The target is dynactin subunit 5 from Bacillariaceae.

Target sequence: MADSNDNKNDDNNDDDTDDDTYIKTTTHNYVSRRAIIDGAKQVEIRGRSIIHEKVKVRGDLSIIKIGRYVEIGSSTLLEPSYNPYNQDNDNNNNNNNKKYIPMIIGSHTHIGKECTIQAAAIGSMVWIGDNVKIGKRCIIKDNCIIESNIVLGNDTVIPPFTLLSSSNNSSNSSTRSSSNNNNNTYEELPPSVAVTTQEVSLDRYSEFKQEQRNKQ

Starting minibinder: SDKESELEFLLRLLLRVLVDPSNSPPYDHLIKILKELILNKAKSAGSDEEEIKEIEEVIDKGVEIKKNEKDPEKIRKLFEELEERRERRRRRR

Predicted starting complex, target first:
Amino acid sequence: MADSNDNKNDDNNDDDTDDDTYIKTTTHNYVSRRAIIDGAKQVEIRGRSIIHEKVKVRGDLSIIKIGRYVEIGSSTLLEPSYNPYNQDNDNNNNNNNKKYIPMIIGSHTHIGKECTIQAAAIGSMVWIGDNVKIGKRCIIKDNCIIESNIVLGNDTVIPPFTLLSSSNNSSNSSTRSSSNNNNNTYEELPPSVAVTTQEVSLDRYSEFKQEQRNKQ
Amino acid sequence: SDKESELEFLLRLLLRVLVDPSNSPPYDHLIKILKELILNKAKSAGSDEEEIKEIEEVIDKGVEIKKNEKDPEKIRKLFEELEERRERRRRRR
Repeated sequence: MADSNDNKNDDNNDDDTDDDTYIKTTTHNYVSRRAIIDGAKQVEIRGRSIIHEKVKVRGDLSIIKIGRYVEIGSSTLLEPSYNPYNQDNDNNNNNNNKKYIPMIIGSHTHIGKECTIQAAAIGSMVWIGDNVKIGKRCIIKDNCIIESNIVLGNDTVIPPFTLLSSSNNSSNSSTRSSSNNNNNTYEELPPSVAVTTQEVSLDRYSEFKQEQRNKQ
Repeated sequence: SDKESELEFLLRLLLRVLVDPSNSPPYDHLIKILKELILNKAKSAGSDEEEIKEIEEVIDKGVEIKKNEKDPEKIRKLFEELEERRERRRRRR
């Protein structure tokens, strides 16, 4: 028996809002109504990407470009970083004395929940887990995997096809930590990671799109 | 939801490594690392001991098939059955 009051007005009045309510953009992105996009004029999302609730995109600081088929998990912060060495400045009266640099995120890239991303660049076909902290001006090249809970220090460049994982979880790894980044372990990934990440991103978008249609 | 997105991604990656005809034995070290990551992620995602053991057995069987029989279709079927059982388990719990 379904004495439902799923009338179109009942859900619109409550303070315990639908964190899973999304706006579909003209390029077929889904952006949660609870995401916070500052400086939207400087934020470009190429299409078919998903931005979940409580994501904060600091486009007010600098340009942020996001590729196609990108998924950014709940509560993640995208915050452009600054170049501390730009000393020539003519930038009197800037209270911060900071000149922020653009943030570029490639296509088919997944960023999990509760991450803090201050990278200058994250490539295409990158999988970043949950609760990851990427320091200022980092460059994560294409086809990398960063395990959940990793903390990556400022100014780090991760070469393509790298698996970055915790050394404690990889106790039998032959790769020795030489790292100044919390004993992270670096491993080489095979070329098949590119195809896998691409396929997963396409499947995730299709699944999410179907879920949104089922709510109608 | 995306609660198990990383686990699903790692399982699909491991399957691809096991069955891809362009791969060769030099990835034995990576397979071992991926197995450990998968099992640790399953634990942190709240899988019980029975489910984790099932995942481990499927991975170990896949590695054995790769080594001894070189039959990628058999490995695909093994992983597909695991995925189906995991979906049924989630719906009932």

Nothing here is measured: all structures and outcomes are computed predictions.

## D20K

Q: The binder's Asp20 grazes the target's Ser192. Is D20K predicted to improve on the starting design, our first baseline?

A: No, it is a large step backward and is discarded. The variant finds no reliable pose. So slight a contact hardly explains this, though the charge reversal may matter.

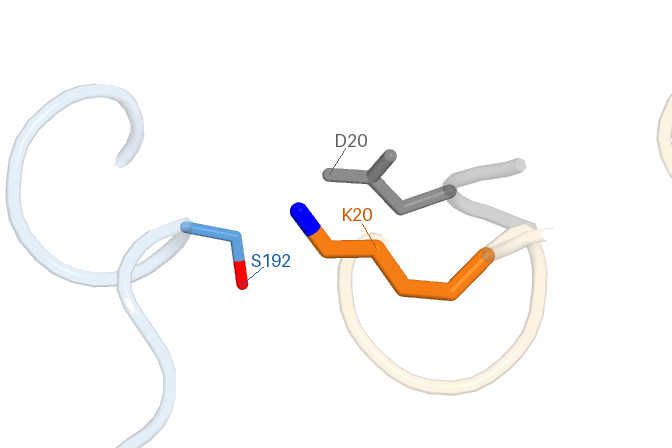
D20K overlaid on the earlier pose, with the old side chain gray, the new one orange and target Ser192 blue. Only one of the repeated predictions is pictured each time, with dashes for its possible hydrogen bonds; the text counts only contacts that most of the models share.

## L10Y

Q: Leu10, in the binder's first helix, makes no steady target contact. What happens to binding with L10Y?

A: Predicted binding goes up, making this the baseline. Tyr10 rests against target Ile145, probably thanks to its longer reach. The pose shifts, bringing binder Val17 against target Pro190 and letting binder Asp20 hydrogen-bond to target Ser192.

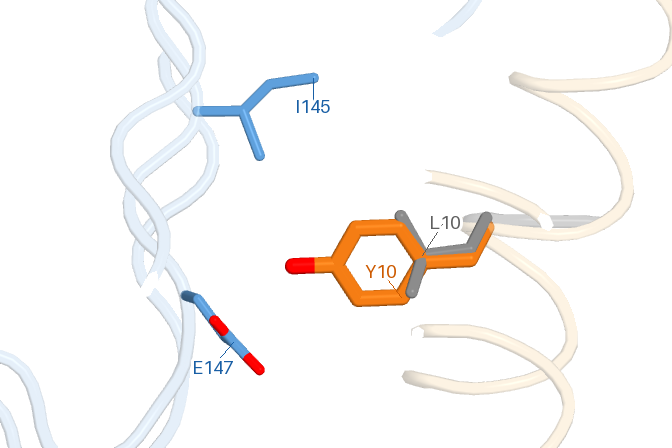
L10Y beside target Ile145 and Glu147.

## L15A+P26K

Q: Neither Leu15 in the binder's first helix nor Pro26 in its loop steadily touches the target. Does L15A+P26K tighten or loosen the modelled complex?

A: It tightens it, and both replacements join the baseline. Lys26 forms a salt bridge with target Glu188, while Ala15 makes no steady contact and binder Arg12 loses target Glu199 and Val200. The new charge pair plausibly helps, but neither replacement is tested alone.

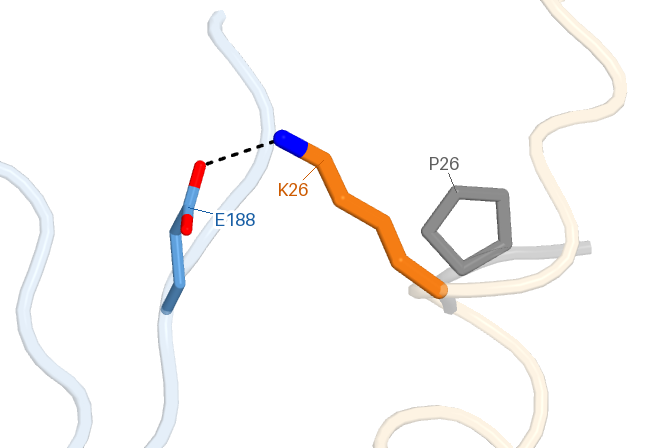
P26K beside target Glu188.

## F9H+K41Y

Q: The binder's first-helix Phe9 nestles among target Trp127, Ile145, Thr196, Thr197 and Val200, while its second-helix Lys41 brushes target Glu147 and Ser148. Tighter or looser binding after F9H+K41Y?

A: Much looser, in the prediction, so both are dropped. No dependable pose emerges. Polar histidine may suit that largely hydrophobic patch poorly, although Tyr41 could share the blame.

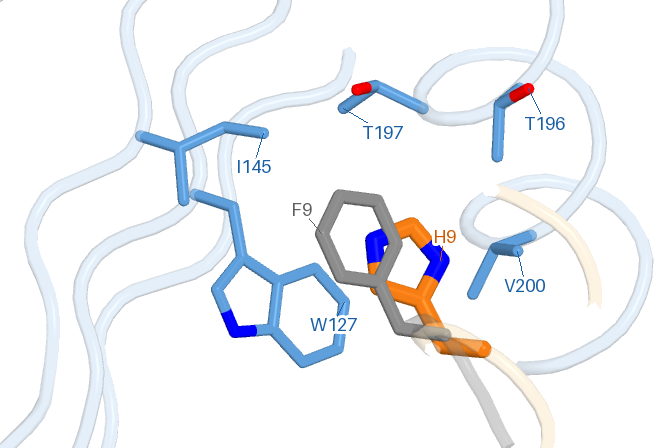
F9H overlaid on the earlier pose, among target Trp127, Ile145, Thr196, Thr197 and Val200.

## V17L

Q: Binder Val17, in the first helix, leans on target Pro190. Is V17L a predicted improvement?

A: No, it is roughly equal, and the baseline stands. Leu17 keeps that contact, so the extra bulk seems unnecessary. Binder Tyr10 gains a hydrogen bond to target Glu147, while binder Glu6 loses one to target Ser148.

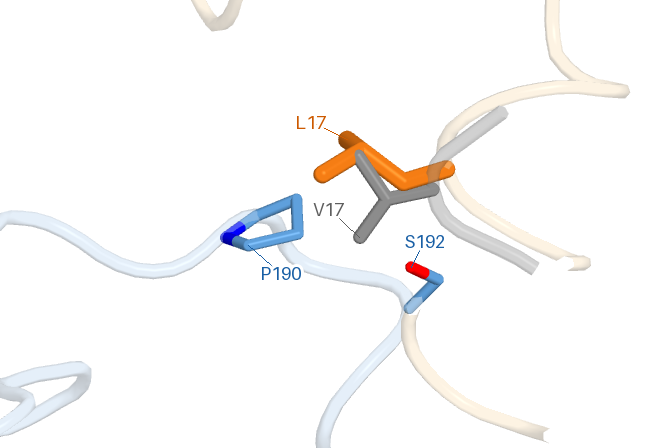
V17L near target Pro190 and Ser192.

## E6L+L30E

Q: The binder's first-helix Glu6 hydrogen-bonds to target Ser148 and lies near target Asp130. Its second-helix Leu30 touches target Leu189. What does E6L+L30E do to binding?

A: Predicted binding falls sharply, and neither is kept. Leu6 meets target Trp127, while Glu30 sits against target Pro190, close to Glu188. Binder Lys26 and His29 lose their bonds to target Glu188 and Glu187, respectively. Repulsion from this acidic stretch is plausible, but the replacements' effects cannot be separated.

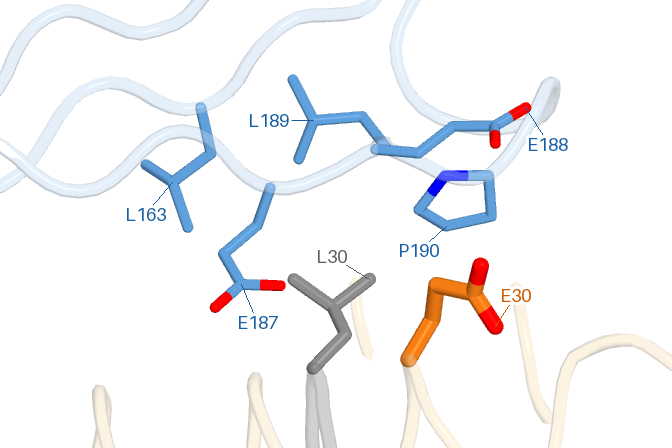
L30E among target Leu163, Glu187, Glu188, Leu189 and Pro190.

## E6R

Q: Binder Glu6 bonds to target Ser148 but shares a negative charge with nearby target Asp130. Does E6R tighten or loosen the modelled complex?

A: It loosens it greatly, so Glu6 stays. Arginine looks like a natural partner for aspartate, yet no convincing pose appears. The contacts leave this unexplained.

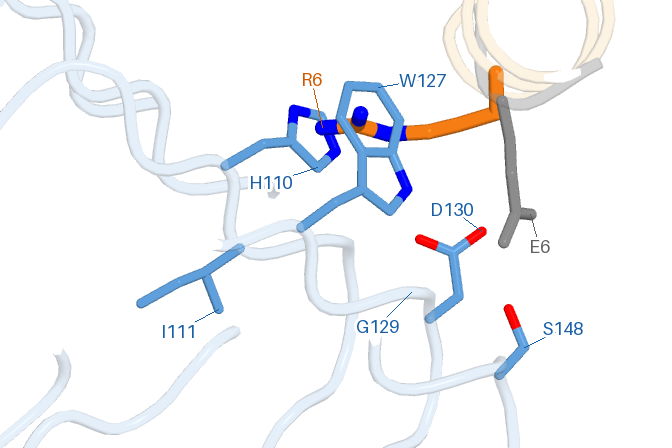
E6R overlaid on the earlier pose, near target Trp127, Asp130 and Ser148.

## K26H+K41Q

Q: Binder Lys26 pairs with target Glu188, and binder Lys41 skims target Glu147 and Ser148. Tighter or looser after K26H+K41Q?

A: Far looser, as modelled, and both are rejected. The binder adopts a different pose, with His26 against target Glu71, His110, Trp127 and Arg204, while binder Gln41 has no steady partner. Mostly uncharged histidine may be unable to replace the salt bridge, though this variant cannot isolate that effect.

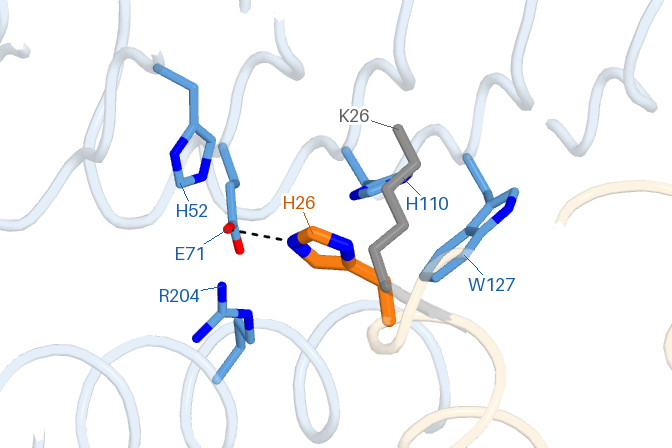
K26H near target Glu71, His110, Trp127 and Arg204, with the old binder overlaid on the new pose.

## K3E

Q: Lys3, early in the binder's first helix, has no lasting target contact. Is K3E predicted to beat the baseline?

A: No, they are about level, and Lys3 stays. Glu3 also lacks a partner. Binder Asp2 loses its salt bridge to target Lys113, suggesting that pair is dispensable.

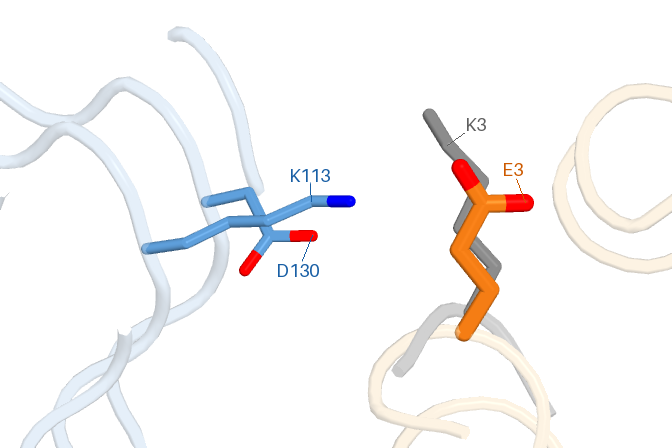
K3E with target Lys113 and Asp130.

## D20E

Q: Binder Asp20 now lightly touches target Pro190 and Ser192. What happens to binding with D20E?

A: It is expected to stay put, so the baseline holds. Glu20 rests on Pro190 and hydrogen-bonds to Ser192. Keeping the charge may matter more than adding these contacts.

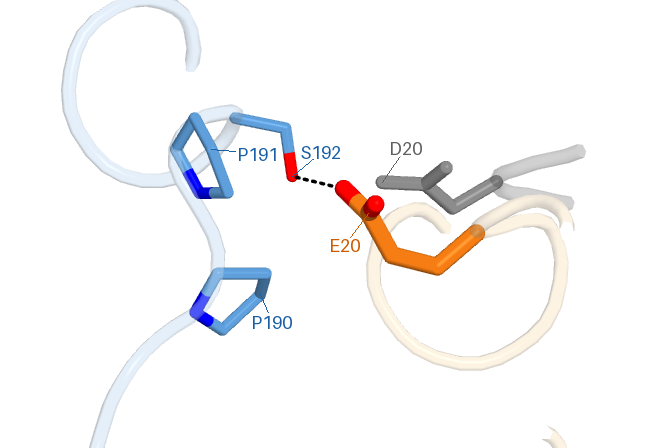
D20E beside target Pro190, Pro191 and Ser192.

## L37V

Q: Leu37, in the binder's second helix, lies against target Glu147. Does L37V tighten or loosen the computed complex?

A: Neither, and Leu37 remains. The shorter valine scarcely reaches Glu147, so this contact probably contributes little.

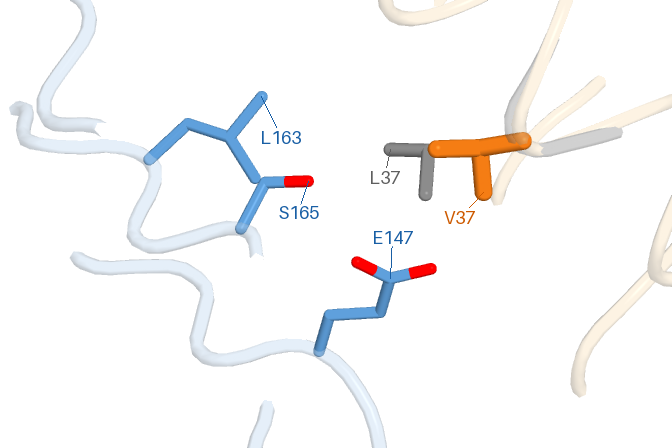
L37V near target Glu147, Leu163 and Ser165.

## K41N

Q: Binder Lys41 only just reaches target Glu147 and Ser148. Tighter or looser after K41N?

A: Neither, really, in the prediction, and the baseline is unchanged. Asn41 makes no steady contact. Lysine seems unnecessary here, which casts suspicion on F9H and K26H in the earlier pairs without proving the case.

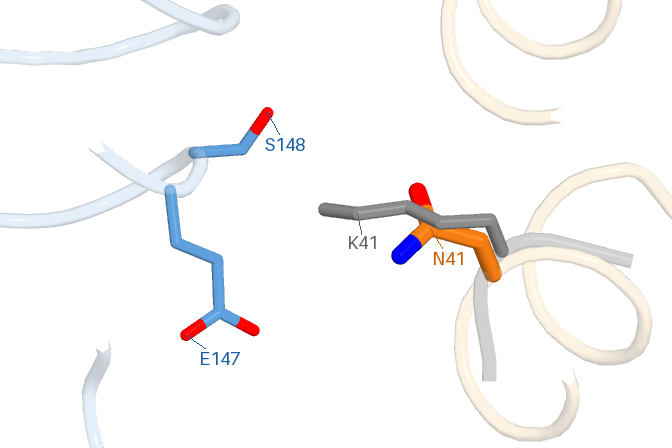
K41N with target Glu147 and Ser148.

## V17M

Q: Binder Val17 sits against target Pro190. Is V17M expected to improve on the baseline?

A: No, it is roughly equal and is not adopted. Methionine touches Pro190 as valine and leucine do, suggesting that several hydrophobic shapes serve equally well.

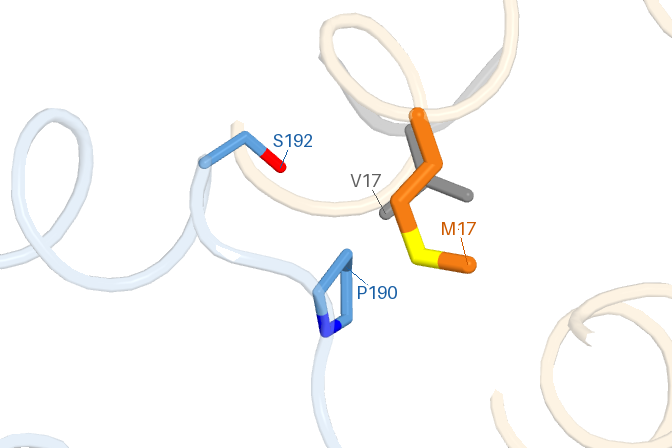
V17M near target Pro190 and Ser192.

## D20N

Q: Binder Asp20 makes glancing contact with target Pro190 and Ser192. How does binding respond to D20N?

A: Predicted binding drops steeply, so Asp20 stays. Asn20 still grazes Pro190, and binder Asp2 loses its salt bridge to target Lys113, a loss tolerated with K3E. Since glutamate is accepted here while asparagine and lysine are not, negative charge seems important, though the contacts do not show why.

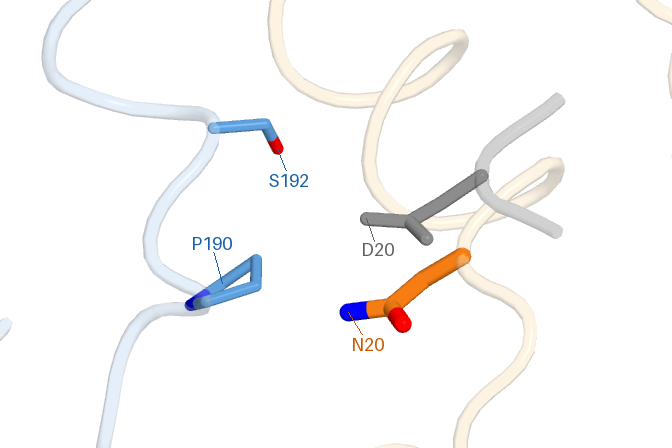
D20N beside target Pro190 and Ser192.

## R16K

Q: The binder's first-helix Arg16 touches the target's Ser192 and Val195, hydrogen-bonds to its Thr196 and forms a salt bridge with its Glu199. Does R16K tighten or loosen the modelled complex?

A: Neither, and Arg16 is retained. Lys16 trades all those interactions for contact with target Val193. Arginine's network apparently matters less than it looks.

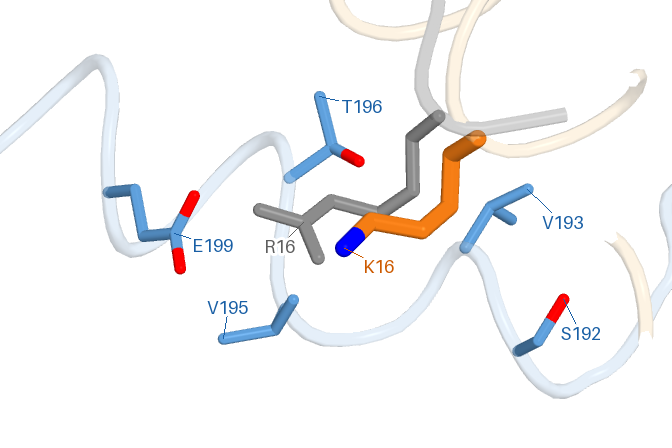
R16K among target Ser192, Val193, Val195, Thr196 and Glu199.

## Y10I+H29W

Q: Binder Tyr10 rests on target Ile145, and His29 in the binder's second helix hydrogen-bonds to target Glu187. Tighter or looser after Y10I+H29W?

A: Predicted binding is much looser, and both are dropped. Trp29 keeps the hydrogen bond, but Ile10 loses steady contact. That fits the earlier benefit of tyrosine's reach, although tryptophan's bulk could also hurt.

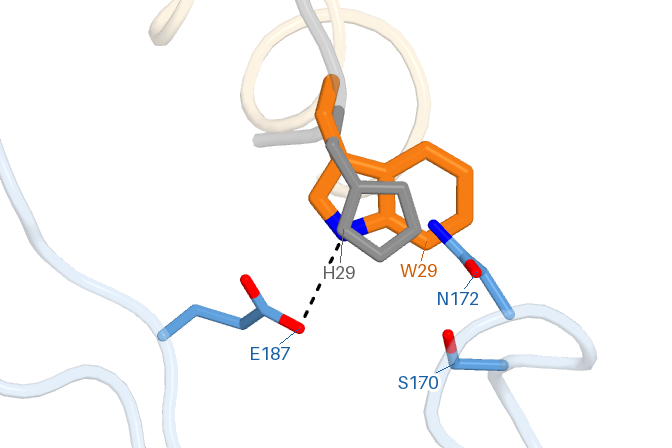
H29W near target Ser170, Asn172 and Glu187.

## P21E

Q: Pro21, late in the binder's first helix, has no steady target partner. Is P21E predicted to be an improvement?

A: Yes, and it becomes the baseline. Glu21 settles against target Pro190, while binder Asp20 and Tyr27 gain contact with target Ser192 and Glu188, respectively. Removing a rigid proline may let this segment fit more closely, or the added negative charge may help.

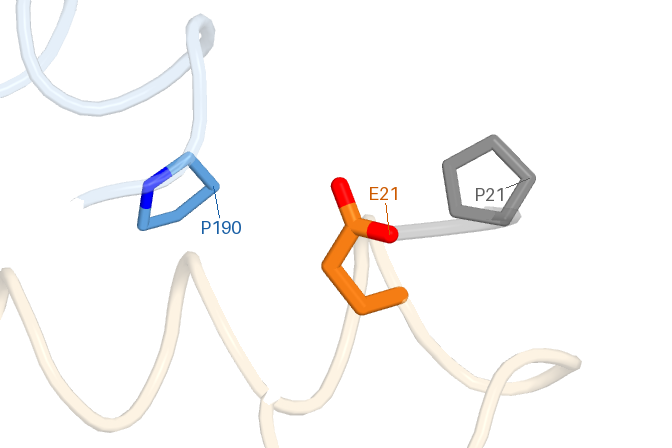
P21E beside target Pro190, with the old binder overlaid on the new pose.

## What this target wants

The best design carries L10Y+L15A+P21E+P26K and is predicted to bind far better than the start, with a confidently modelled interface.

Final sequence: SDKESELEFYLRLLARVLVDESNSPKYDHLIKILKELILNKAKSAGSDEEEIKEIEEVIDKGVEIKKNEKDPEKIRKLFEELEERRERRRRRR

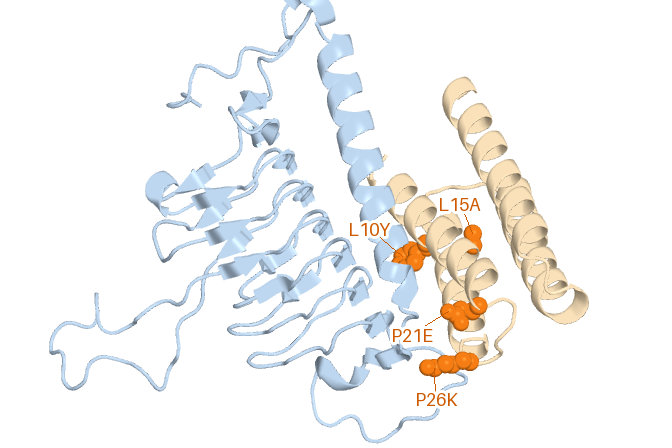
The final complex, with the target pale blue, the binder pale orange and side chains that differ from the start as orange spheres.

The predictions favor a hydrophobic center on the binder's first helix: Phe9 in the patch around target Trp127, Ile145 and Val200, tyrosine at position 10 reaching target Ile145, and Leu13, never varied here, against target Val193 and Thr196. Around target Pro190 and Ser192, they favor a hydrophobic side chain at binder position 17, an acid at 20 and glutamate over proline at 21. Along target Glu187 to Pro190, the preferred design offers a positive Lys26, an aromatic Tyr27, a hydrogen-bonding His29 and a nonpolar Leu30.

Binder positions 3, 16, 37 and 41 each tolerate the single replacement tried. The predictions argue against neutralizing or reversing the charge at position 20, and against arginine in place of Glu6. Less certainly, because the evidence comes from paired replacements, they also disfavor histidine at 9 or 26, isoleucine at 10 and an acid at 30 beside target Glu188.